# Interface mutations in a minibinder against flavin-dependent thymidylate synthase

The target was flavin-dependent thymidylate synthase from Bacillota.

Target sequence: MLLTWTPEPDLTVARAARLCYSPGGEAQVAEGMAQDEVCRLVARLWEAGHLSPFEHASFQFYVEGSRAMLAQLTRHRIASYSVQSLRYVTPDRPCYVLPPAFRKDPALREIYRSEMARAFGVYRRLLDEGAPPEDARMVLGQGVATRLVATFNARSLHNFFRLRCCRRAQWEIRRIAYDMLREVKRVAPALFERAGSPCESEGRCPEGALSCGRYRHLRRVPAGRGRRGPDPGHSDGDRLE

Starting minibinder: SKAVRDFDRIFNFQEENGLSDGYVMIYENKAGDDDPDNVDLKIKFRTEEQADKFREFQKQLSFLRDRITVLS

Predicted starting complex, target first:
């Protein structure tokens, strides 16, 4: 869920970028820009790989997901995170994520549900016996839901979507990435018009032999699609977990 | 159990209708209560259209009908 963002994020980025390409000063920066001019400039920046101006816009999200998802999300170091402490357990009710693999198999689903219920019972008993919450939480599984607030700039979000919207990404973080992409496109359509996995944004797949082949069905990309989308650093948010 | 039967109906409906990418969370009504019927669901779909399609199906459930929060 998108909470708050830089006012007029498309204009904010375009205004800053225009200064780099123009001999004008304060008056030019202040005069504003029509949306079609904003869209053209932002498209040029993306196509040229000049994404440092995108850092002028930031977006804050409320996220719910498993502890397993959180471990992957926080690998994206160019962001800010405030995570709800398991020291104070979810205020309303115990909550956990049901993986897709367990949905269609009643035996697997019951094994998972029963273990999660048992683990919450042990956690509660440890607290009642006076165990510190930070220690008692160690009995809880990775499927337990957690809540956080995360803030990304638009450049960092492009890298996040490039890595996590790909079919090679783990199913849970991939879904969260698409939800975030949908929300930022609503409020910053120019900045995120070309956001997504490399096959969606560039019509190519950098995965090589590990490619799922999806890019072959997307080859008919509209004119103006950039083949020079941002190339994220190899270590920031990598999918090696 | 009554919840288990409705789980099977829910997940079969999702598969049959192209809704299998729904995000599912389970809420225990009491911590440490190992009763499979003492749960609520939260299901988040990618679009409001998908969510509305599931809400029409949800009306046909018996046990979980009023225990599912559907979002997009």
């Amino acid at each position: 869920m998108l909470l708050t963002w830089t006012p007029e994020p498309d204009l904010t980025v375009a205004r800053a970028a225009r200064l780099c390409y123009s001999p004008g000063g304060e008056a030019q920066v202040a005069e504003g820009m029509a949306q079609d001019e904003v869209c053209r400039l932002v498209a040029r920046l993306w196509e040229a790989g000049h994404l440092s101006p995108f850092e002028h816009a930031s977006f804050q999200f409320y996220v719910e997901g498993s502890r397993a998802m959180l471990a992957q999300l926080t690998r994206h170091r160019i962001a800010s995170y405030s995570v709800q402490s398991l020291r104070y357990v979810t205020p309303d009710r115990p909550c956990y994520v049901l993986p897709p693999a367990f949905r269609k198999d009643p035996a697997l689903r019951e094994i998972y549900r029963s273990e999660m219920a048992r683990a919450f019972g042990v956690y509660r008993r440890l607290l009642d016996e006076g165990a510190p919450p930070e220690d008692a939480r160690m009995v809880l599984g990775q499927g337990v839901a957690t809540r956080l607030v995360a803030t990304f700039n638009a450049r960092s979000l492009h890298n996040f979507f490039r890595l996590r919207c790909c079919r090679r990404a783990q199913w849970e973080i991939r879904r969260i990435a698409y939800d975030m992409l949908r929300e930022v496109k609503r409020v910053a359509p120019a900045l995120f018009e070309r956001a997504g996995s490399p096959c969606e944004s560039e019509g190519r797949c950098p995965e090589g032999a590990l490619s799922c082949g999806r890019y072959r069905h997307l080859r008919r990309v509209p004119a103006g699609r950039g083949r020079r989308g941002p190339d994220p650093g190899h270590s920031d948010g990598d999918r090696l977990e | 159990s009554k919840a288990v039967r409705d789980f099977d109906r829910i997940f079969n409906f999702q598969e049959e209708n192209g809704l299998s990418d729904g995000y599912v969370m389970i809420y225990e009504n009491k911590a440490g209560d190992d009763d499979p019927d003492n749960v609520d669901l939260k299901i988040k779909f990618r679009t409001e259209e998908q969510a509305d399609k599931f809400r029409e199906f949800q009306k046909q459930l018996s046990f979980l009908r009023d225990r599912i929060t559907v979002l997009s």

All structures and effects on binding described here were computational predictions rather than measurements.

## The binder strands facing target E64 and R175

The first candidate combined Y23H and R46P, and there was reason to expect stronger binding. On the binder's first strand, histidine kept tyrosine's packing against target V97, W171 and E172 and its hydrogen bond to E172, but lost contact with R175. In a binder loop, R46 had only grazed target R175 and R182, whereas proline rested against the former and made a backbone hydrogen bond with the latter. Neither mutation could be credited alone, and both entered the baseline, the best design so far.

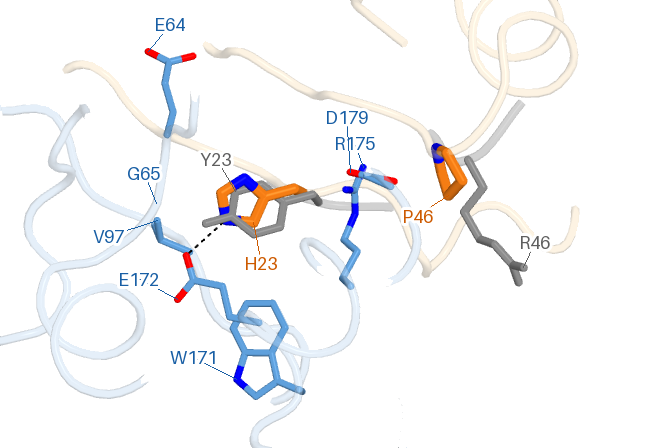
Y23H and R46P near target V97, W171, E172 and R175, with old side chains in gray, new ones in orange and target residues in blue. Only one of the repeated predictions is pictured each time, with dashes for its possible hydrogen bonds; the text follows the consensus of the predictions, so the two can differ.

K42Y with K44G seemed, in the prediction, to hurt binding. On the binder's second strand, K42 had formed a salt bridge with target E64, and K44 a backbone hydrogen bond with target R175. Neither replacement held a steady contact, and new packing elsewhere against target E110 and R113 apparently did not compensate.

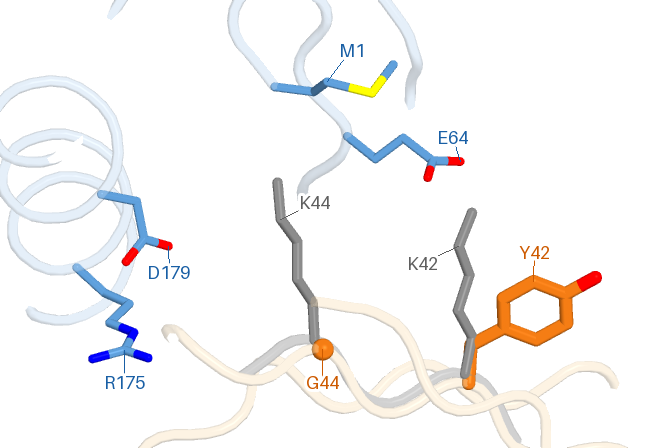
K42Y and K44G beside target E64, R175 and D179.

With K30D and K42F, predicted binding suffered greatly. Binder loop position 30, previously without a stable partner, gained a salt bridge to target R124, while phenylalanine lost the bridge to target E64. That loss, shared with the preceding candidate, suggested that an aromatic ring was a poor substitute for a positive charge here, although K30D may also have contributed.

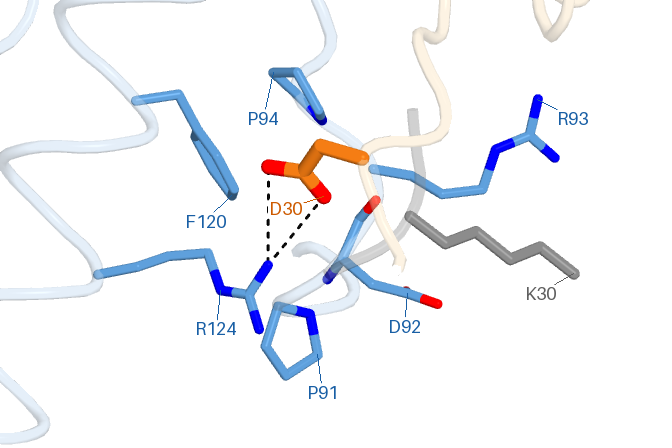
K30D near target R93, P94, F120 and R124.

## The binder's first helix and the edge of its sheet

When D8I and K30Q were made together, computed binding fell sharply. On the binder's first helix, position 8 exchanged a salt bridge with target R109 for packing against P106, while binder Q30 gained packing and a backbone hydrogen bond with target P94. Binder F11 left target L98 and touched K104, and binder E15 lost its salt bridge to that lysine. A displaced helix may therefore have been the cost.

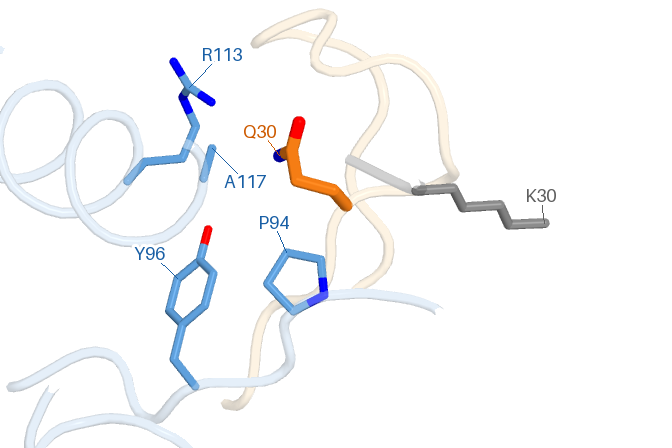
K30Q near target P94, Y96 and R113, with the old binder laid onto the new pose.

H23F with P36V was expected to weaken binding. Phenylalanine retained histidine's packing and added target R175, but its nonpolar ring could not hydrogen-bond to target E172. In a binder loop, valine lost proline's faint contact with target R113. Either loss could have mattered.

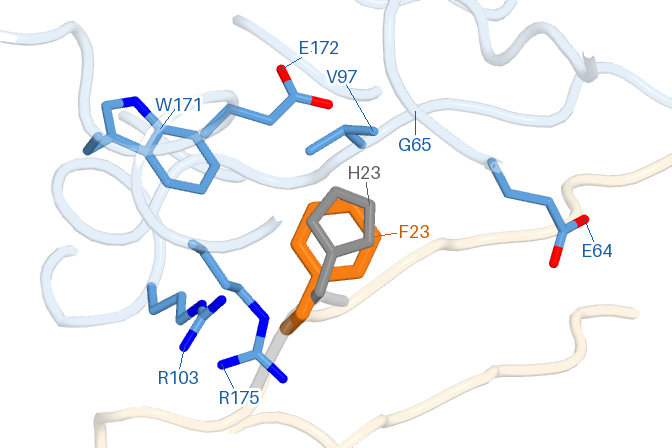
H23F among target V97, W171, E172 and R175.

V4D with H23L appeared roughly neutral for predicted binding. Leucine lay against target W171 and R175, giving up V97 and the hydrogen bond to E172. On the binder helix, V4 had scarcely reached target R109, whereas aspartate formed salt bridges with R109 and R113, albeit near the like charge of target E110. Gains and losses may have cancelled, and the baseline was retained.

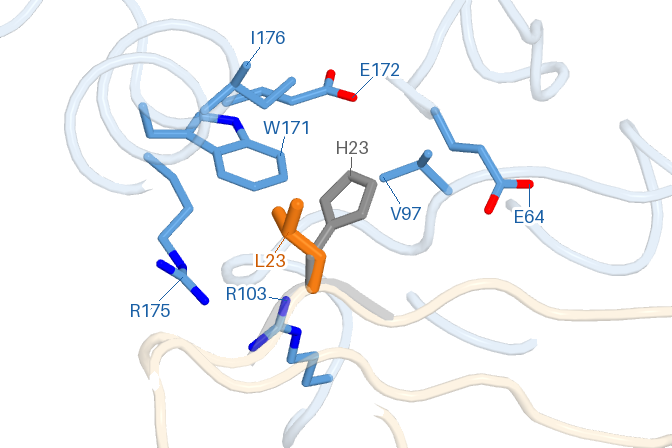
H23L among target V97, W171, E172 and R175.

In the case of D8S, modelled binding was essentially unaffected. Serine gave up the salt bridge and only brushed target P106 and R109, while binder A31 gained contact with target R124. The bridge thus seemed dispensable, although D8 stayed in the baseline.

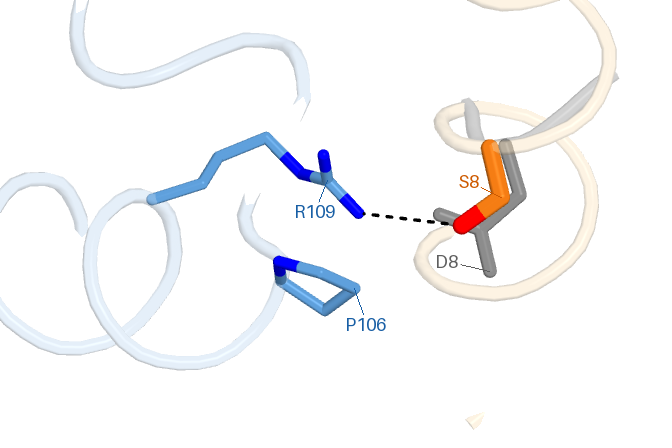
D8S beside target P106 and R109.

Introducing D8W lowered predicted binding. Tryptophan also lost the salt bridge and made little contact with target R109. Since serine had been tolerated, the likelier problem was a bulky hydrophobic group at this position, a reading also compatible with the candidate containing D8I.

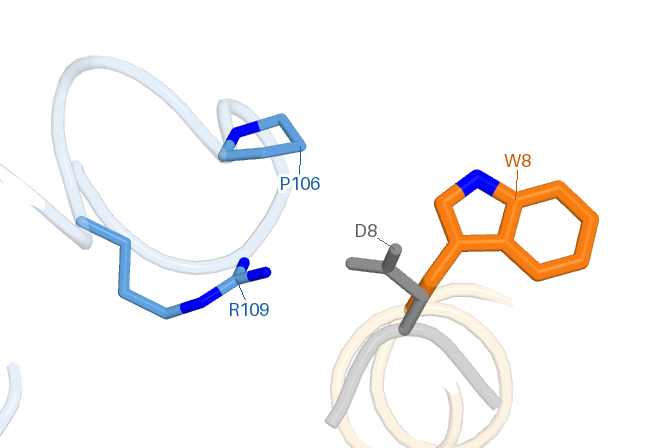
D8W beside target P106 and R109.

There was reason to expect that K44R left binding neither stronger nor weaker. Arginine preserved both the positive charge and the backbone hydrogen bond with target R175, as befitted a conservative exchange. It was not carried forward.

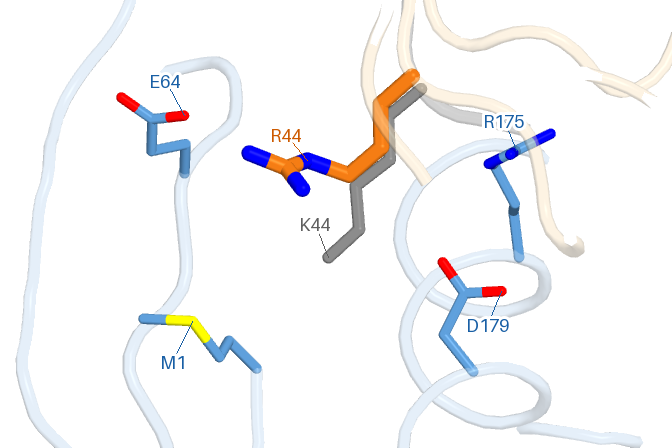
K44R near target E64, R175 and D179.

## The strand paired with target P94 to L98 and the surrounding loops

G22A seemed to help binding in the prediction, and it joined the baseline. This binder loop residue kept its backbone hydrogen bond with target R103, while binder F7 and I26 gained packing against target R113. Alanine itself added no contact, so its benefit may have been indirect, perhaps through restraining the flexible backbone just before the first strand.

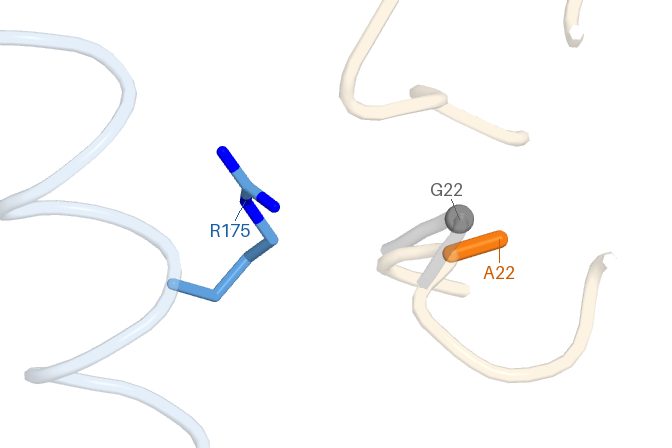
G22A with target R175.

With M25R, computed binding suffered. Methionine on the first strand had rested against target C95; arginine kept that contact and added packing and a salt bridge with target E64. Binder K42, however, lost its own bridge to E64, and binder A31 lost contact with target F120. The new charge appeared to compete with an existing interaction.

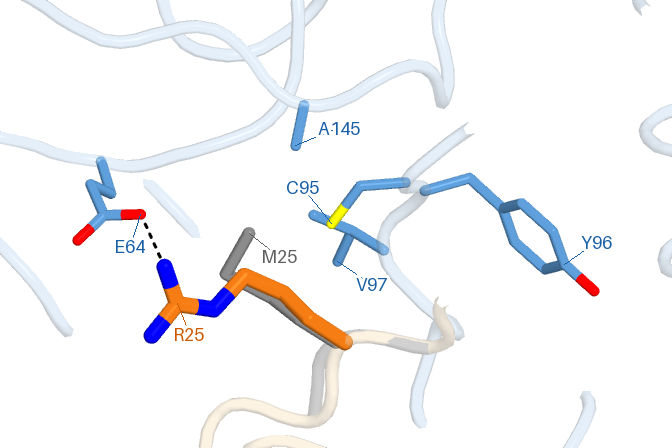
M25R near target E64, C95 and V97.

When I26P and D35E were introduced, predicted binding dropped steeply. Binder I26 had packed against target Y96, L98 and R113 and shared a backbone hydrogen bond with Y96, whereas binder loop residue D35 had no lasting contact. The candidate could not be placed reliably, so its contacts were unknown. Proline lacks an amide hydrogen and plausibly disrupted strand pairing, although its effect was not isolated.

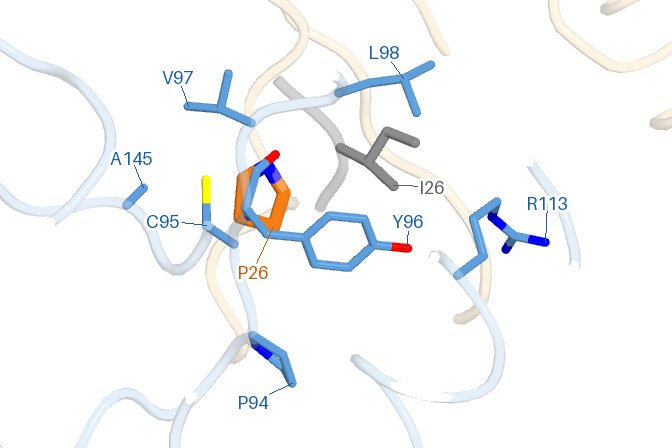
I26P near target Y96, L98 and R113, with the candidate laid onto the earlier design's pose.

D40Q with P46Y was expected to leave binding about the same. On the second strand, glutamine surrendered aspartate's salt bridge and most of its contact with target R93. Tyrosine kept proline's contacts with target R175 and R182 and added Y178, while binder M25 lost target C95. These changes may have offset one another, and neither mutation was kept.

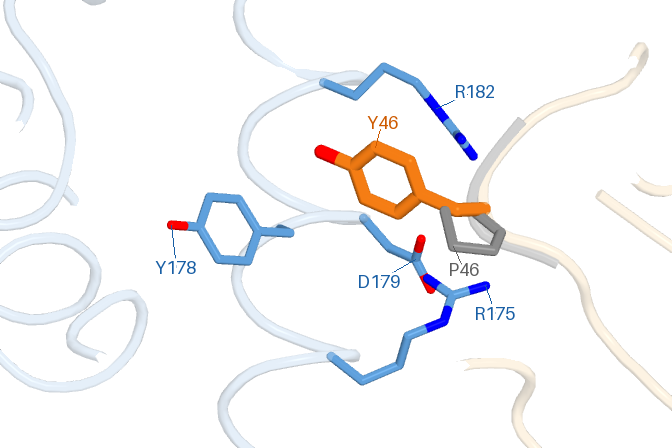
P46Y beside target R175, Y178 and R182.

M25I with G32D seemed neutral for modelled binding, leaving the baseline unchanged. Isoleucine packed against target E64 instead of C95, and aspartate in the loop lost glycine's marginal contacts with target A117, F120 and G121. Binder Y27 gained a hydrogen bond to target E64, and binder K30 a salt bridge to target D92, without evident net benefit.

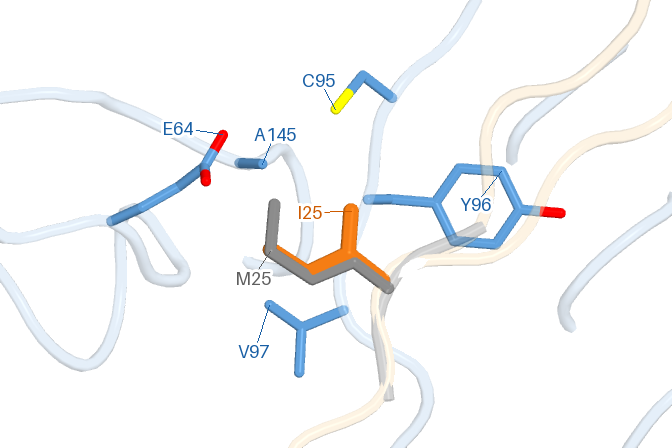
M25I near target E64, C95 and V97.

As for G32M, predicted binding was largely unaffected, and the mutation was not retained. Methionine found no steady partner where glycine had skimmed the target helix, and binder H23 lost its packing against target W171. Position 32 appeared to contribute little.

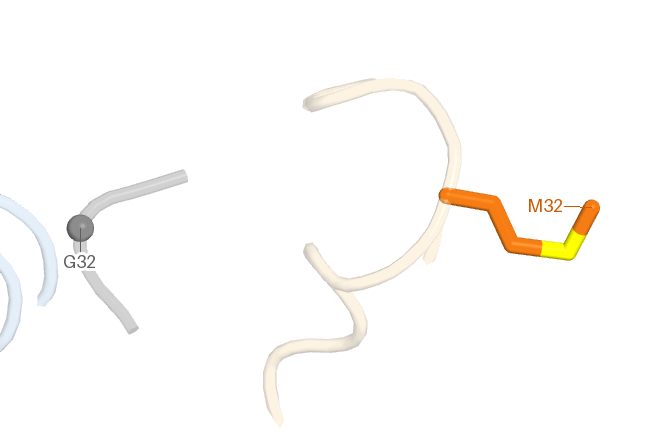
G32M with the old binder laid onto the new pose and no target residue close enough to be drawn.

Making E28L and P46F raised predicted binding, and both entered the baseline. On the first strand, leucine preserved the backbone hydrogen bonds with target R93 and P94 and the packing against P94 and Y96. It exchanged glutamate's hydrogen bond to target Y96 and salt bridge with R113 for nonpolar contact with A117 and F120. Phenylalanine kept proline's contacts with target R175 and R182, while packing against target R113 passed from binder F7 and I26 to P36. A better match between leucine and a hydrophobic patch was a plausible explanation, but the two mutations were not tested separately.

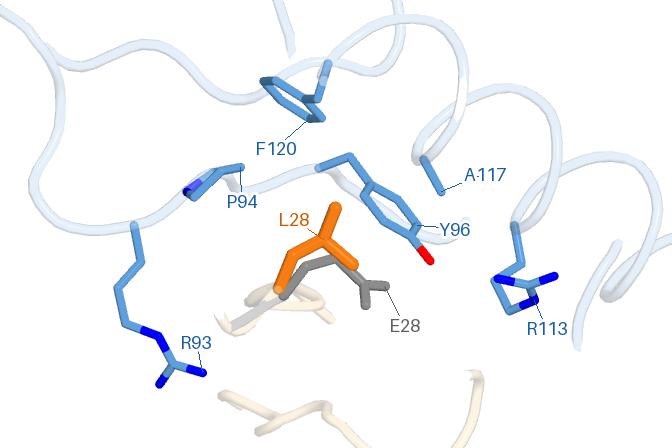
E28L among target P94, Y96, R113, A117 and F120.

For N12D with I26H, there was reason to expect much weaker binding. N12 on the binder helix had only lightly touched target K104, whereas binder I26 had paired with target Y96 and packed against Y96 and L98. No dependable binding pose emerged. Polar histidine may have suited this hydrophobic site poorly, although a contribution from N12D could not be excluded.

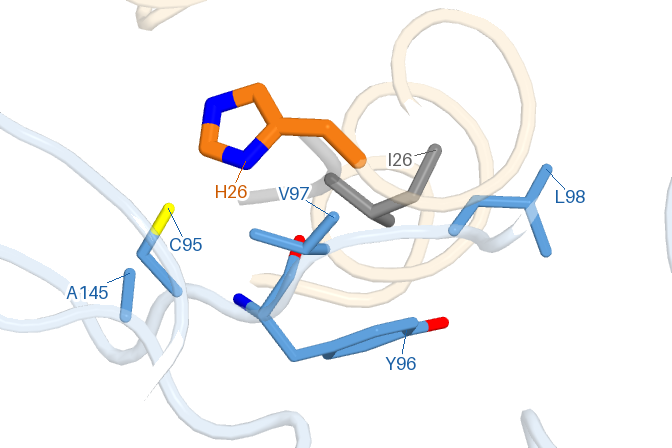
I26H near target Y96, V97 and L98, with the candidate laid onto the earlier design's pose.

## The interface as a whole

The best design carried G22A, Y23H, E28L and R46F, the last by way of proline. Its predicted binding was far better than that of the starting design, and its interface was modelled with confidence.

Best design: SKAVRDFDRIFNFQEENGLSDAHVMIYLNKAGDDDPDNVDLKIKFFTEEQADKFREFQKQLSFLRDRITVLS

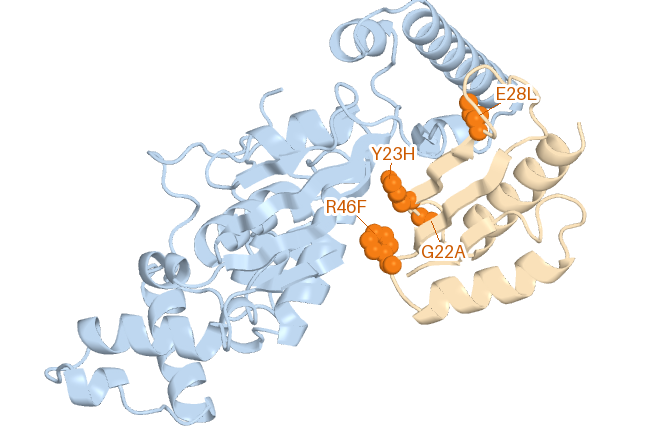
The whole final complex, with the target in pale blue, the binder in pale orange and side chains that differ from the start as orange spheres.

The predictions favored a binder strand whose V24, I26 and L28 paired through the backbone with target L98, Y96 and P94 and covered them with aliphatic side chains. Just before this stretch, alanine was preferred to glycine at binder position 22, and histidine at 23 combined ring packing with a hydrogen bond to target E172. On the flanks, binder F7 and F11 lay against target R109, L98 and R103, and proline or an aromatic residue at binder position 46 rested on target R175.

Among the charged contacts, the predictions most consistently favored binder K42 opposite target E64, since every candidate seen to lose that bridge fared worse. Binder position 8 accepted aspartate or serine, position 44 lysine or arginine, and position 32 quite varied side chains. The predictions argued against hydrophobic bulk at binder position 8, a competing positive charge at 25 and, on the evidence of paired mutations, aromatic residues at 42 and proline or histidine at 26.